# Nanobody variants against a DUF3859 domain-containing protein

The target is a DUF3859 domain-containing protein from Bacillales.

Target sequence: MDTDAQVVVQFEFRRITGVHPVTVVWHAPNKKIAQVSEHLLFADEENESVRMWFWLDLNQEDRQKMLGNWKIQLLIDGDYILEDTFAVHHMELYSSDGQALEI

Starting nanobody, numbered sequentially along its chain: QVQLVESGGGLVRTGGSLRLSCAASGSSLGEYIVKWYRQAPGLQREWIATIYVLGYSSYASSVEGRFTGSRENEETVYLYLNNLEPEDTAVYYCEVLDLVESKKYWGQGTQVTVSS

Computed backbone of the complex, before any changes:
């Protein structure tokens, strides 16, 4: 990847024990679901906080579809918990002769 | 608006098997978490299974090992009921959370009756 073009989100979970499937749903600017990320959370009973990271790769072929406002939704055990938004702006690529390319 | 239809219920003897189906009209379920519940007469609705998008499944202890959820295609979610007992008699429902509208949708249910 030429610019490490990823969106990384981190969630911190507290007061949770056991094994819980965690789901992050990534909504593209066109309002369609672009990606679903799922991982198992493992937590001890010792009241630890647990951190999890989720990634969205922006180097997909339809780069114009990546520009704009995104929404993520977080689910635990299939239950809706929260949502948040972020924006993706212009990405520039350079040709081998140094000219800027617009995505 | 999502409309869900459960099917595959019926009358079976103890030890029998059924396959329940959950489908959405006008939409696929391939990117949605699907939950299964059941309700026996006079009882509260009981969660029995969650079928996650990427291959995980969770089961209530009362059905674990006997019931298995499956995504065999992108349109339909299945719940296989094996080694059925009379206590499994209930109306079975699937539920989908509409993530855009933050609304839950339920089907009409499908009756499962297990005779001795």
């Amino acid at each position: 990847m030429d610019t490490d073009a990823q969106v990384v989100v981190q969630f911190e979970f507290r007061r949770i024990t056991g094994v819980h499937p965690v789901t992050v749903v990534w909504h593209a600017p066109n309002k369609k679901i672009a990606q679903v990320s799922e991982h198992l959370l493992f937590a001890d009973e010792e009241n630890e906080s647990v951190r999890m990271w989720f990634w969205l790769d922006l180097n997909q072929e339809d780069r114009q579809k990546m520009l704009g406002n995104w929404k993520i939704q977080l689910l635990i055990d299939g239950d809706y918990i929260l949502e948040d938004t972020f924006a993706v702006h212009h990405m520039e690529l350079y040709s081998s002769d140094g000219q800027a390319l617009e995505i | 608006q999502v409309q869900l239809v459960e099917s595959g219920g019926g009358l079976v003897r103890t030890g029998g098997s059924l396959r329940l189906s959950c489908a959405a009209s006008g939409s696929s379920l391939g990117e949605y978490i699907v939950k299964w519940y059941r309700q026996a007469p006079g009882l509260q609705r009981e969660w029995i299974a969650t079928i996650y998008v990427l291959g995980y499944s969770s089961y209530a202890s009362s059905v674990e090992g006997r019931f298995t959820g499956s995504r065999e295609n992108e349109e339909t979610v299945y719940l296989y009921l094996n080694n059925l007992e009379p206590e499994d008699t209930a109306v079975y429902y699937c539920e989908v959370l509409d993530l855009v509208e933050s609304k839950k949708y339920w089907g009409q249910g499908t009756q499962v009756t297990v005779s001795s």

All structures and binding changes described here are computed predictions, not measurements.

## 1. V53N/L99Q

The calculation disfavors V53N/L99Q relative to the starting design, which remains the reference. In the reference, CDR2 residue V53 rests against target V36 and forms a backbone hydrogen bond with target E38. CDR3 residue L99 lies against target V25, Q73 and L75, with a backbone hydrogen bond to Q73. The variant has no reliable pose. Polar amides may suit these greasy contacts poorly, but neither substitution can be singled out.

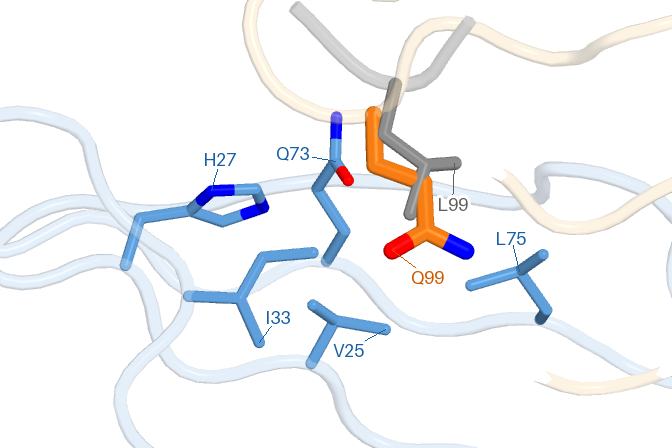
L99Q near target V25, Q73 and L75, with the old side chain gray, the new one orange and target residues blue. Dashes in these pictures mark polar contacts in a single prediction; the discussion ignores those that don't recur across predictions.

## 2. K35D/Y56V

K35D/Y56V is predicted to bind more weakly and is dropped. CDR1 residue K35 normally touches target G78 and forms a salt bridge with D79, while CDR2 residue Y56 covers target E38, H39 and L40. The model cannot place the variant with confidence. Charge repulsion from aspartate, the loss of the broad ring, or both could be responsible.

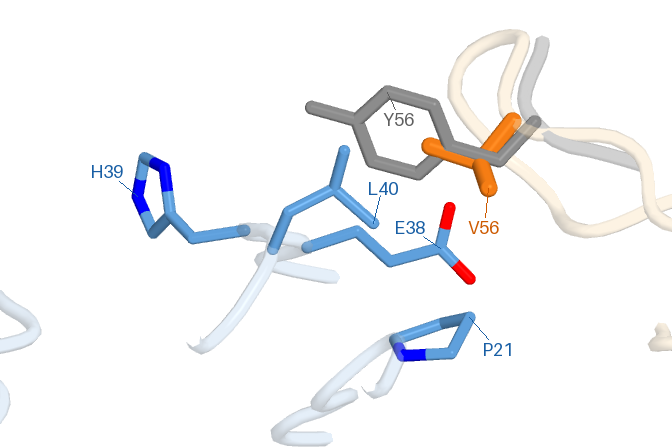
Y56V beside target P21, E38, H39 and L40.

## 3. Y52H/L99T

Y52H/L99T is predicted to be damaging, so the reference stands. Y52 in CDR2 contacts target P21, E38 and D77, and no dependable arrangement emerges once it and L99 are replaced. Threonine may be too short and polar to stand in for leucine, although its effect cannot be separated from that of histidine.

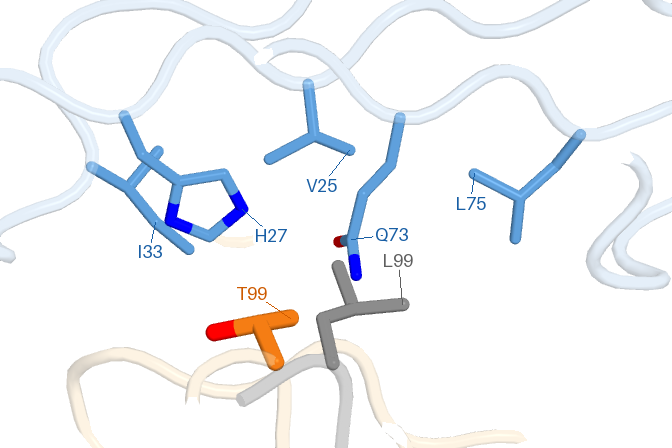
L99T near target V25, Q73 and L75.

## 4. Y52S

The calculation strongly favors Y52S, which becomes the reference. Serine trades the ring's packing for a hydrogen bond to target E38. Binder T50 now meets target D77 and hydrogen bonds to its backbone, and binder Y56 reaches target P21. Binder L99 gives up its backbone bond to target Q73 and its contact with L75. Removing the bulky ring plausibly lets CDR2 settle more closely against the target.

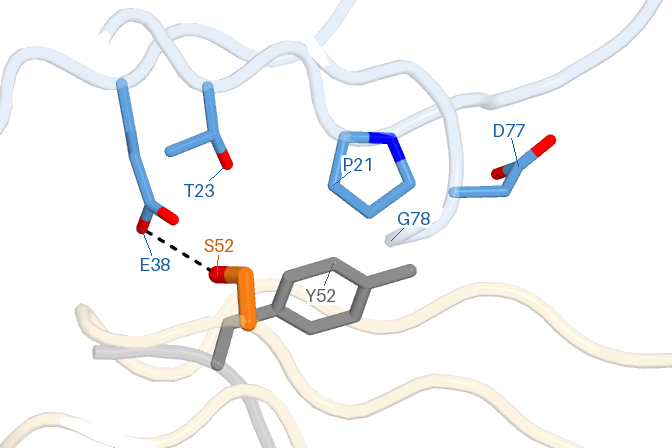
Y52S among target P21, E38 and D77.

## 5. K104T

K104T is predicted to be tolerated, with no clear gain, and is not kept. Neither lysine nor threonine at this CDR3 position makes a lasting target contact, which probably explains the indifference. Binder L99 regains target L75 without evident benefit.

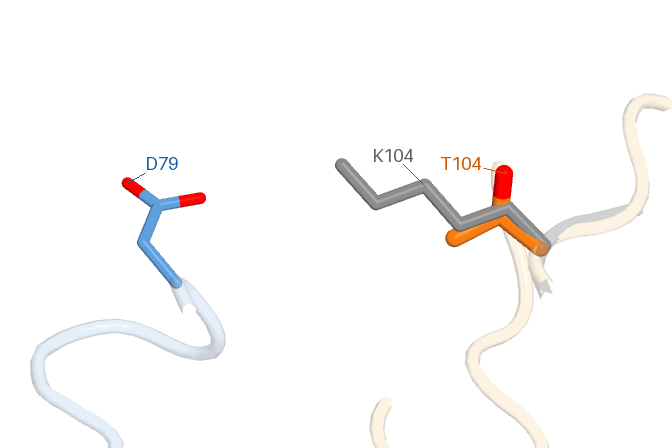
K104T shown with target D79.

## 6. Y56V/L97F

Predicted binding is much weaker for Y56V/L97F, which is discarded. In the reference, Y56 spans target P21, E38, H39 and L40, and CDR3 residue L97 leans on target Y80. The variant's placement is uncertain. Both variants containing Y56V fare poorly, suggesting that the ring matters, but each carries another substitution, and here phenylalanine may crowd its surroundings.

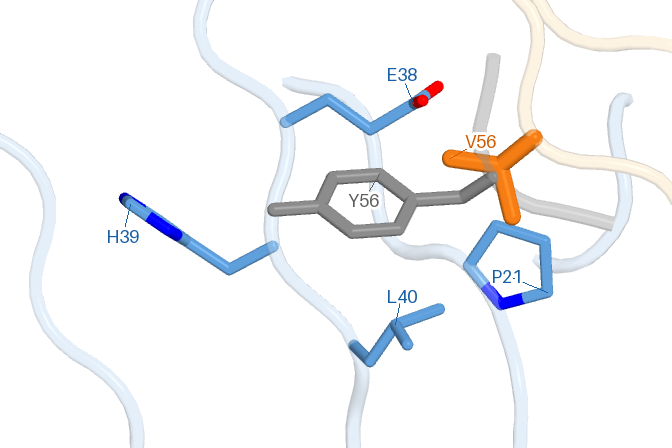
Y56V shown with target P21, E38, H39 and L40.

## 7. V100Q

V100Q is predicted to be advantageous and joins Y52S in the reference. Valine in CDR3 only packs against target I33. Glutamine keeps that contact and adds hydrogen bonds to the backbone of target K31 and I33, so its longer, amide-tipped side chain appears well suited to this loop. Elsewhere, binder L99 recovers target L75, while binder S102 loses a hydrogen bond to target Q73.

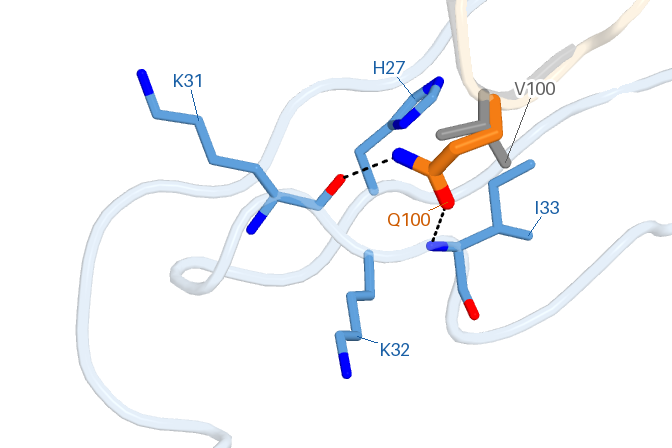
V100Q beside target K31, K32 and I33.

## 8. S52G

The calculation is essentially indifferent to S52G, and serine stays. Glycine loses the hydrogen bond to target E38 and only grazes that residue. Around target D77, hydrogen bonds from binder T50 and S58 disappear while binder K35 gains one to the backbone. Binder Y56 also leaves target P21. Since glycine does about as well, the benefit of Y52S probably comes more from small size than from the hydroxyl.

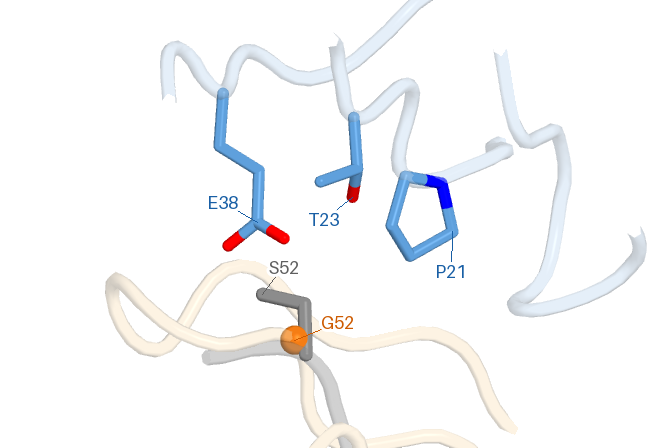
S52G near target P21, T23 and E38.

## 9. S102W

S102W is disfavored by the calculation and set aside. Serine in CDR3 both touches and hydrogen bonds to target Y80. Tryptophan spreads over target Q73, L75 and Y80, but that bond is gone, as is the contact between binder L97 and target Y80. The wider coverage apparently fails to repay what it displaces.

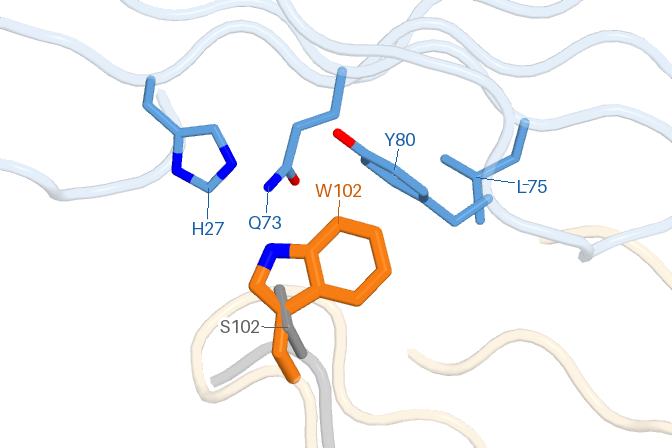
S102W against target Q73, L75 and Y80.

## 10. S57W

S57W is predicted to be severely damaging and is not retained. The CDR2 serine merely brushes target V19, P21 and L40, and tryptophan finds no steady partner. Binder S52 gains target P21, but binder I33 loses target T23, and binder T50 loses both its packing and its hydrogen bond with target D77. The large ring may disturb how CDR2 seats.

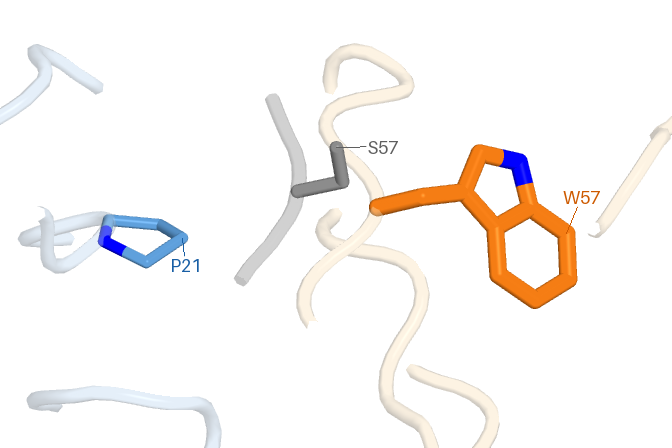
S57W shown with target P21.

## 11. S57A

Predicted binding is about unchanged with S57A, leaving the reference as it is. Alanine stays in marginal contact with target V19 and P21, and the rest of the interface holds. The serine hydroxyl seems dispensable.

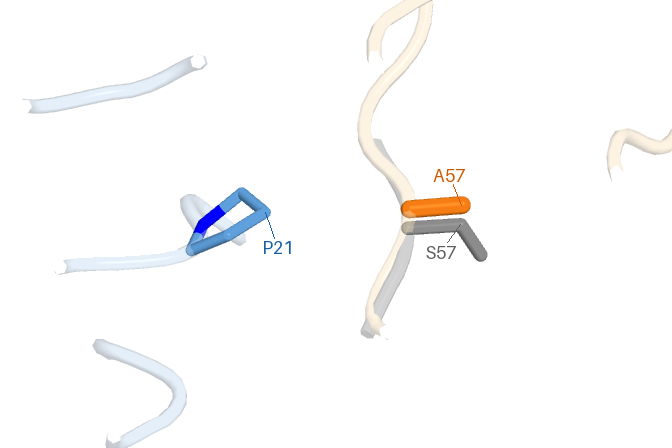
S57A near target P21.

## 12. S57A/S58N

S57A/S58N is predicted to bind more tightly, and both substitutions enter the reference. A57 remains peripheral. In CDR2, S58 touches target P21 and hydrogen bonds to D77. Asparagine preserves both interactions and also packs against target V19 and bonds to its backbone. Binder E31 gains target V36, binder V53 packs against target E38, and binder K35 replaces T50 in bonding to the backbone of target D77. Because S57A alone is neutral, the gain most likely comes from the amide linking V19 and D77.

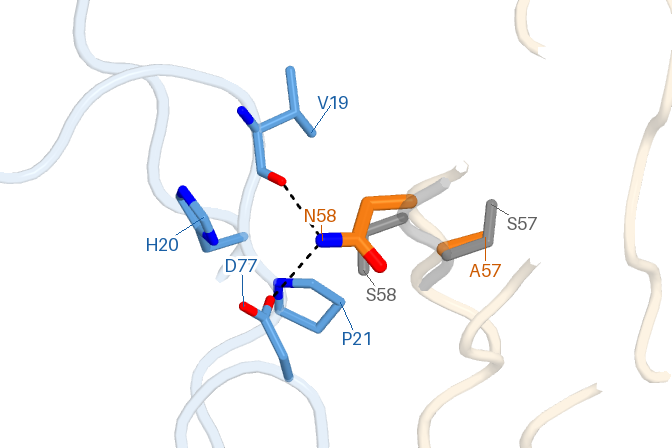
S57A/S58N beside target V19, P21 and D77.

## 13. I33L/N58D

The calculation strongly disfavors I33L/N58D, so neither substitution is kept. Binder I33 in CDR1 contacts target T23 and G78, whereas leucine retains only G78. Aspartate at binder position 58 keeps target P21 but loses V19 and the hydrogen bond to D77, placing a negative charge near that carboxylate. Binder T50 and V53 also lose packing against target D77 and E38, respectively. Repulsion is a plausible cause, though the leucine may share responsibility.

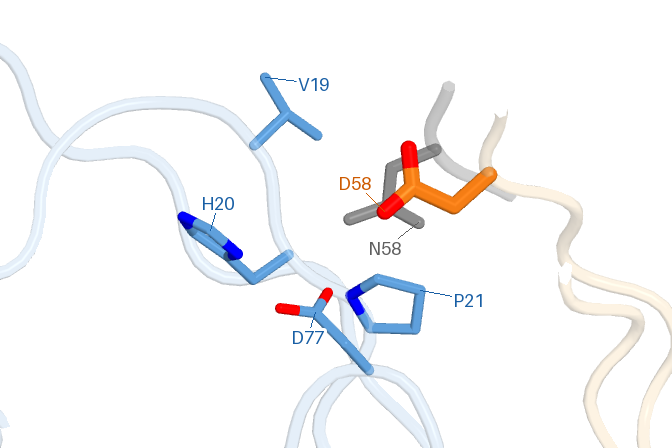
N58D near target V19, P21 and D77.

## 14. Q100Y

Q100Y is predicted to bind far more weakly, and glutamine remains. The model finds no convincing complex, so new contacts cannot be read. Tyrosine probably cannot reproduce the amide's bonds to the backbone of target K31 and I33. Since valine works passably without them, the ring's bulk may also be a problem.

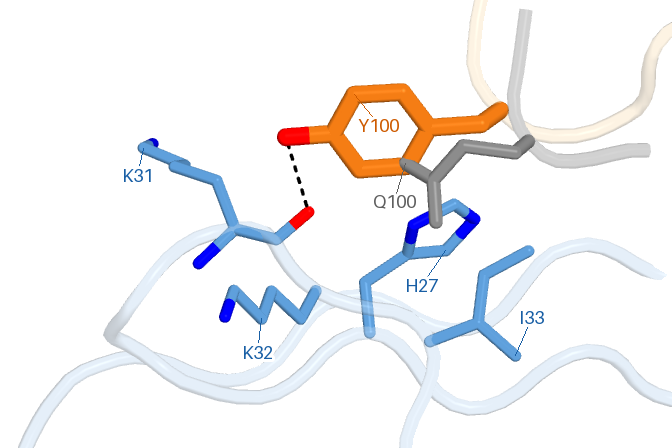
Q100Y beside target K31, K32 and I33.

## 15. L99D

For L99D, the prediction is heavily damaging, and the reference is unchanged. Leucine sits on target V25 and L75, while the aspartate variant yields no trustworthy binding geometry. Burying a charge against this hydrophobic patch is likely costly. A need for a nonpolar side chain also fits the paired variants containing L99Q and L99T.

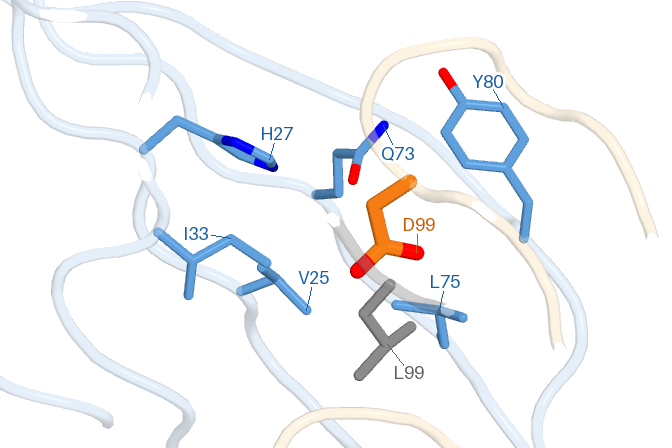
L99D near target V25, Q73 and L75.

## 16. A57I

A57I is disfavored by the calculation, so alanine stays. Isoleucine loses even alanine's light contact with target V19, P21 and L40. Binder N58 loses its bond to the backbone of target V19, and binder T50 and V53 no longer pack against target D77 and E38, respectively. Together with S57W and S57A, this suggests that position 57 must stay small for its neighbors to engage.

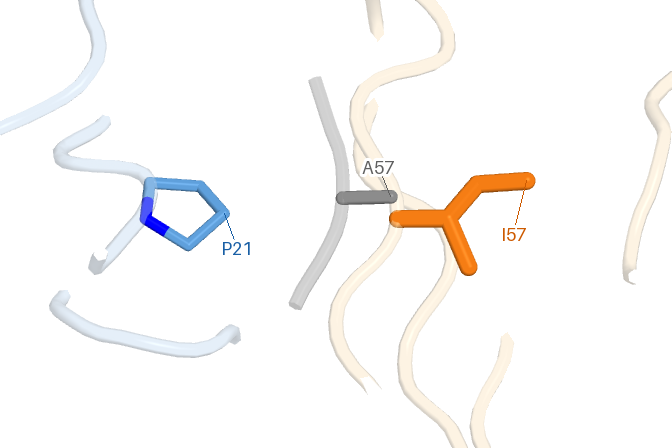
A57I shown with target P21.

## The best design

The best design carries Y52S/S57A/S58N/V100Q. It is strongly favored over the starting nanobody, and its interface is modelled with confidence.

Final sequence: QVQLVESGGGLVRTGGSLRLSCAASGSSLGEYIVKWYRQAPGLQREWIATISVLGYANYASSVEGRFTGSRENEETVYLYLNNLEPEDTAVYYCEVLDLQESKKYWGQGTQVTVSS

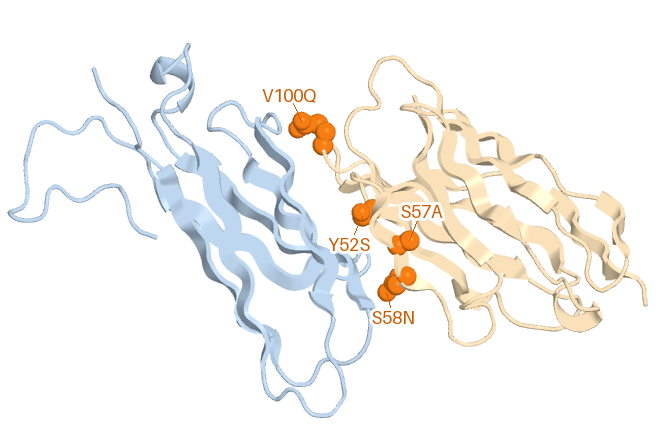
The final complex, with the target pale blue, the binder pale orange and side chains that differ from the start as orange spheres.

## What the target wants from a binder

In CDR2, the predictions favor small residues at binder positions 52 and 57, and asparagine at 58 to link the backbone of target V19 with D77. In CDR3, they favor leucine at 99 on target V25 and L75, glutamine at 100 for the backbone of target K31 and I33, and serine over tryptophan at 102 beside target Y80.

Other modelled contacts look worth preserving, though no variant isolates them. Binder V53 and L54 make backbone hydrogen bonds with target E38, and binder Y56 lays its ring over target P21, E38, H39 and L40. Binder K35 pairs with target D79, binder I33 rests on target T23 and G78, and binder L97 meets target Y80.

The predictions argue against bulky aromatics at binder positions 52, 57, 100 and 102, isoleucine at 57, and aspartate at 99. More tentatively, they discourage acidic side chains facing target D77 and D79.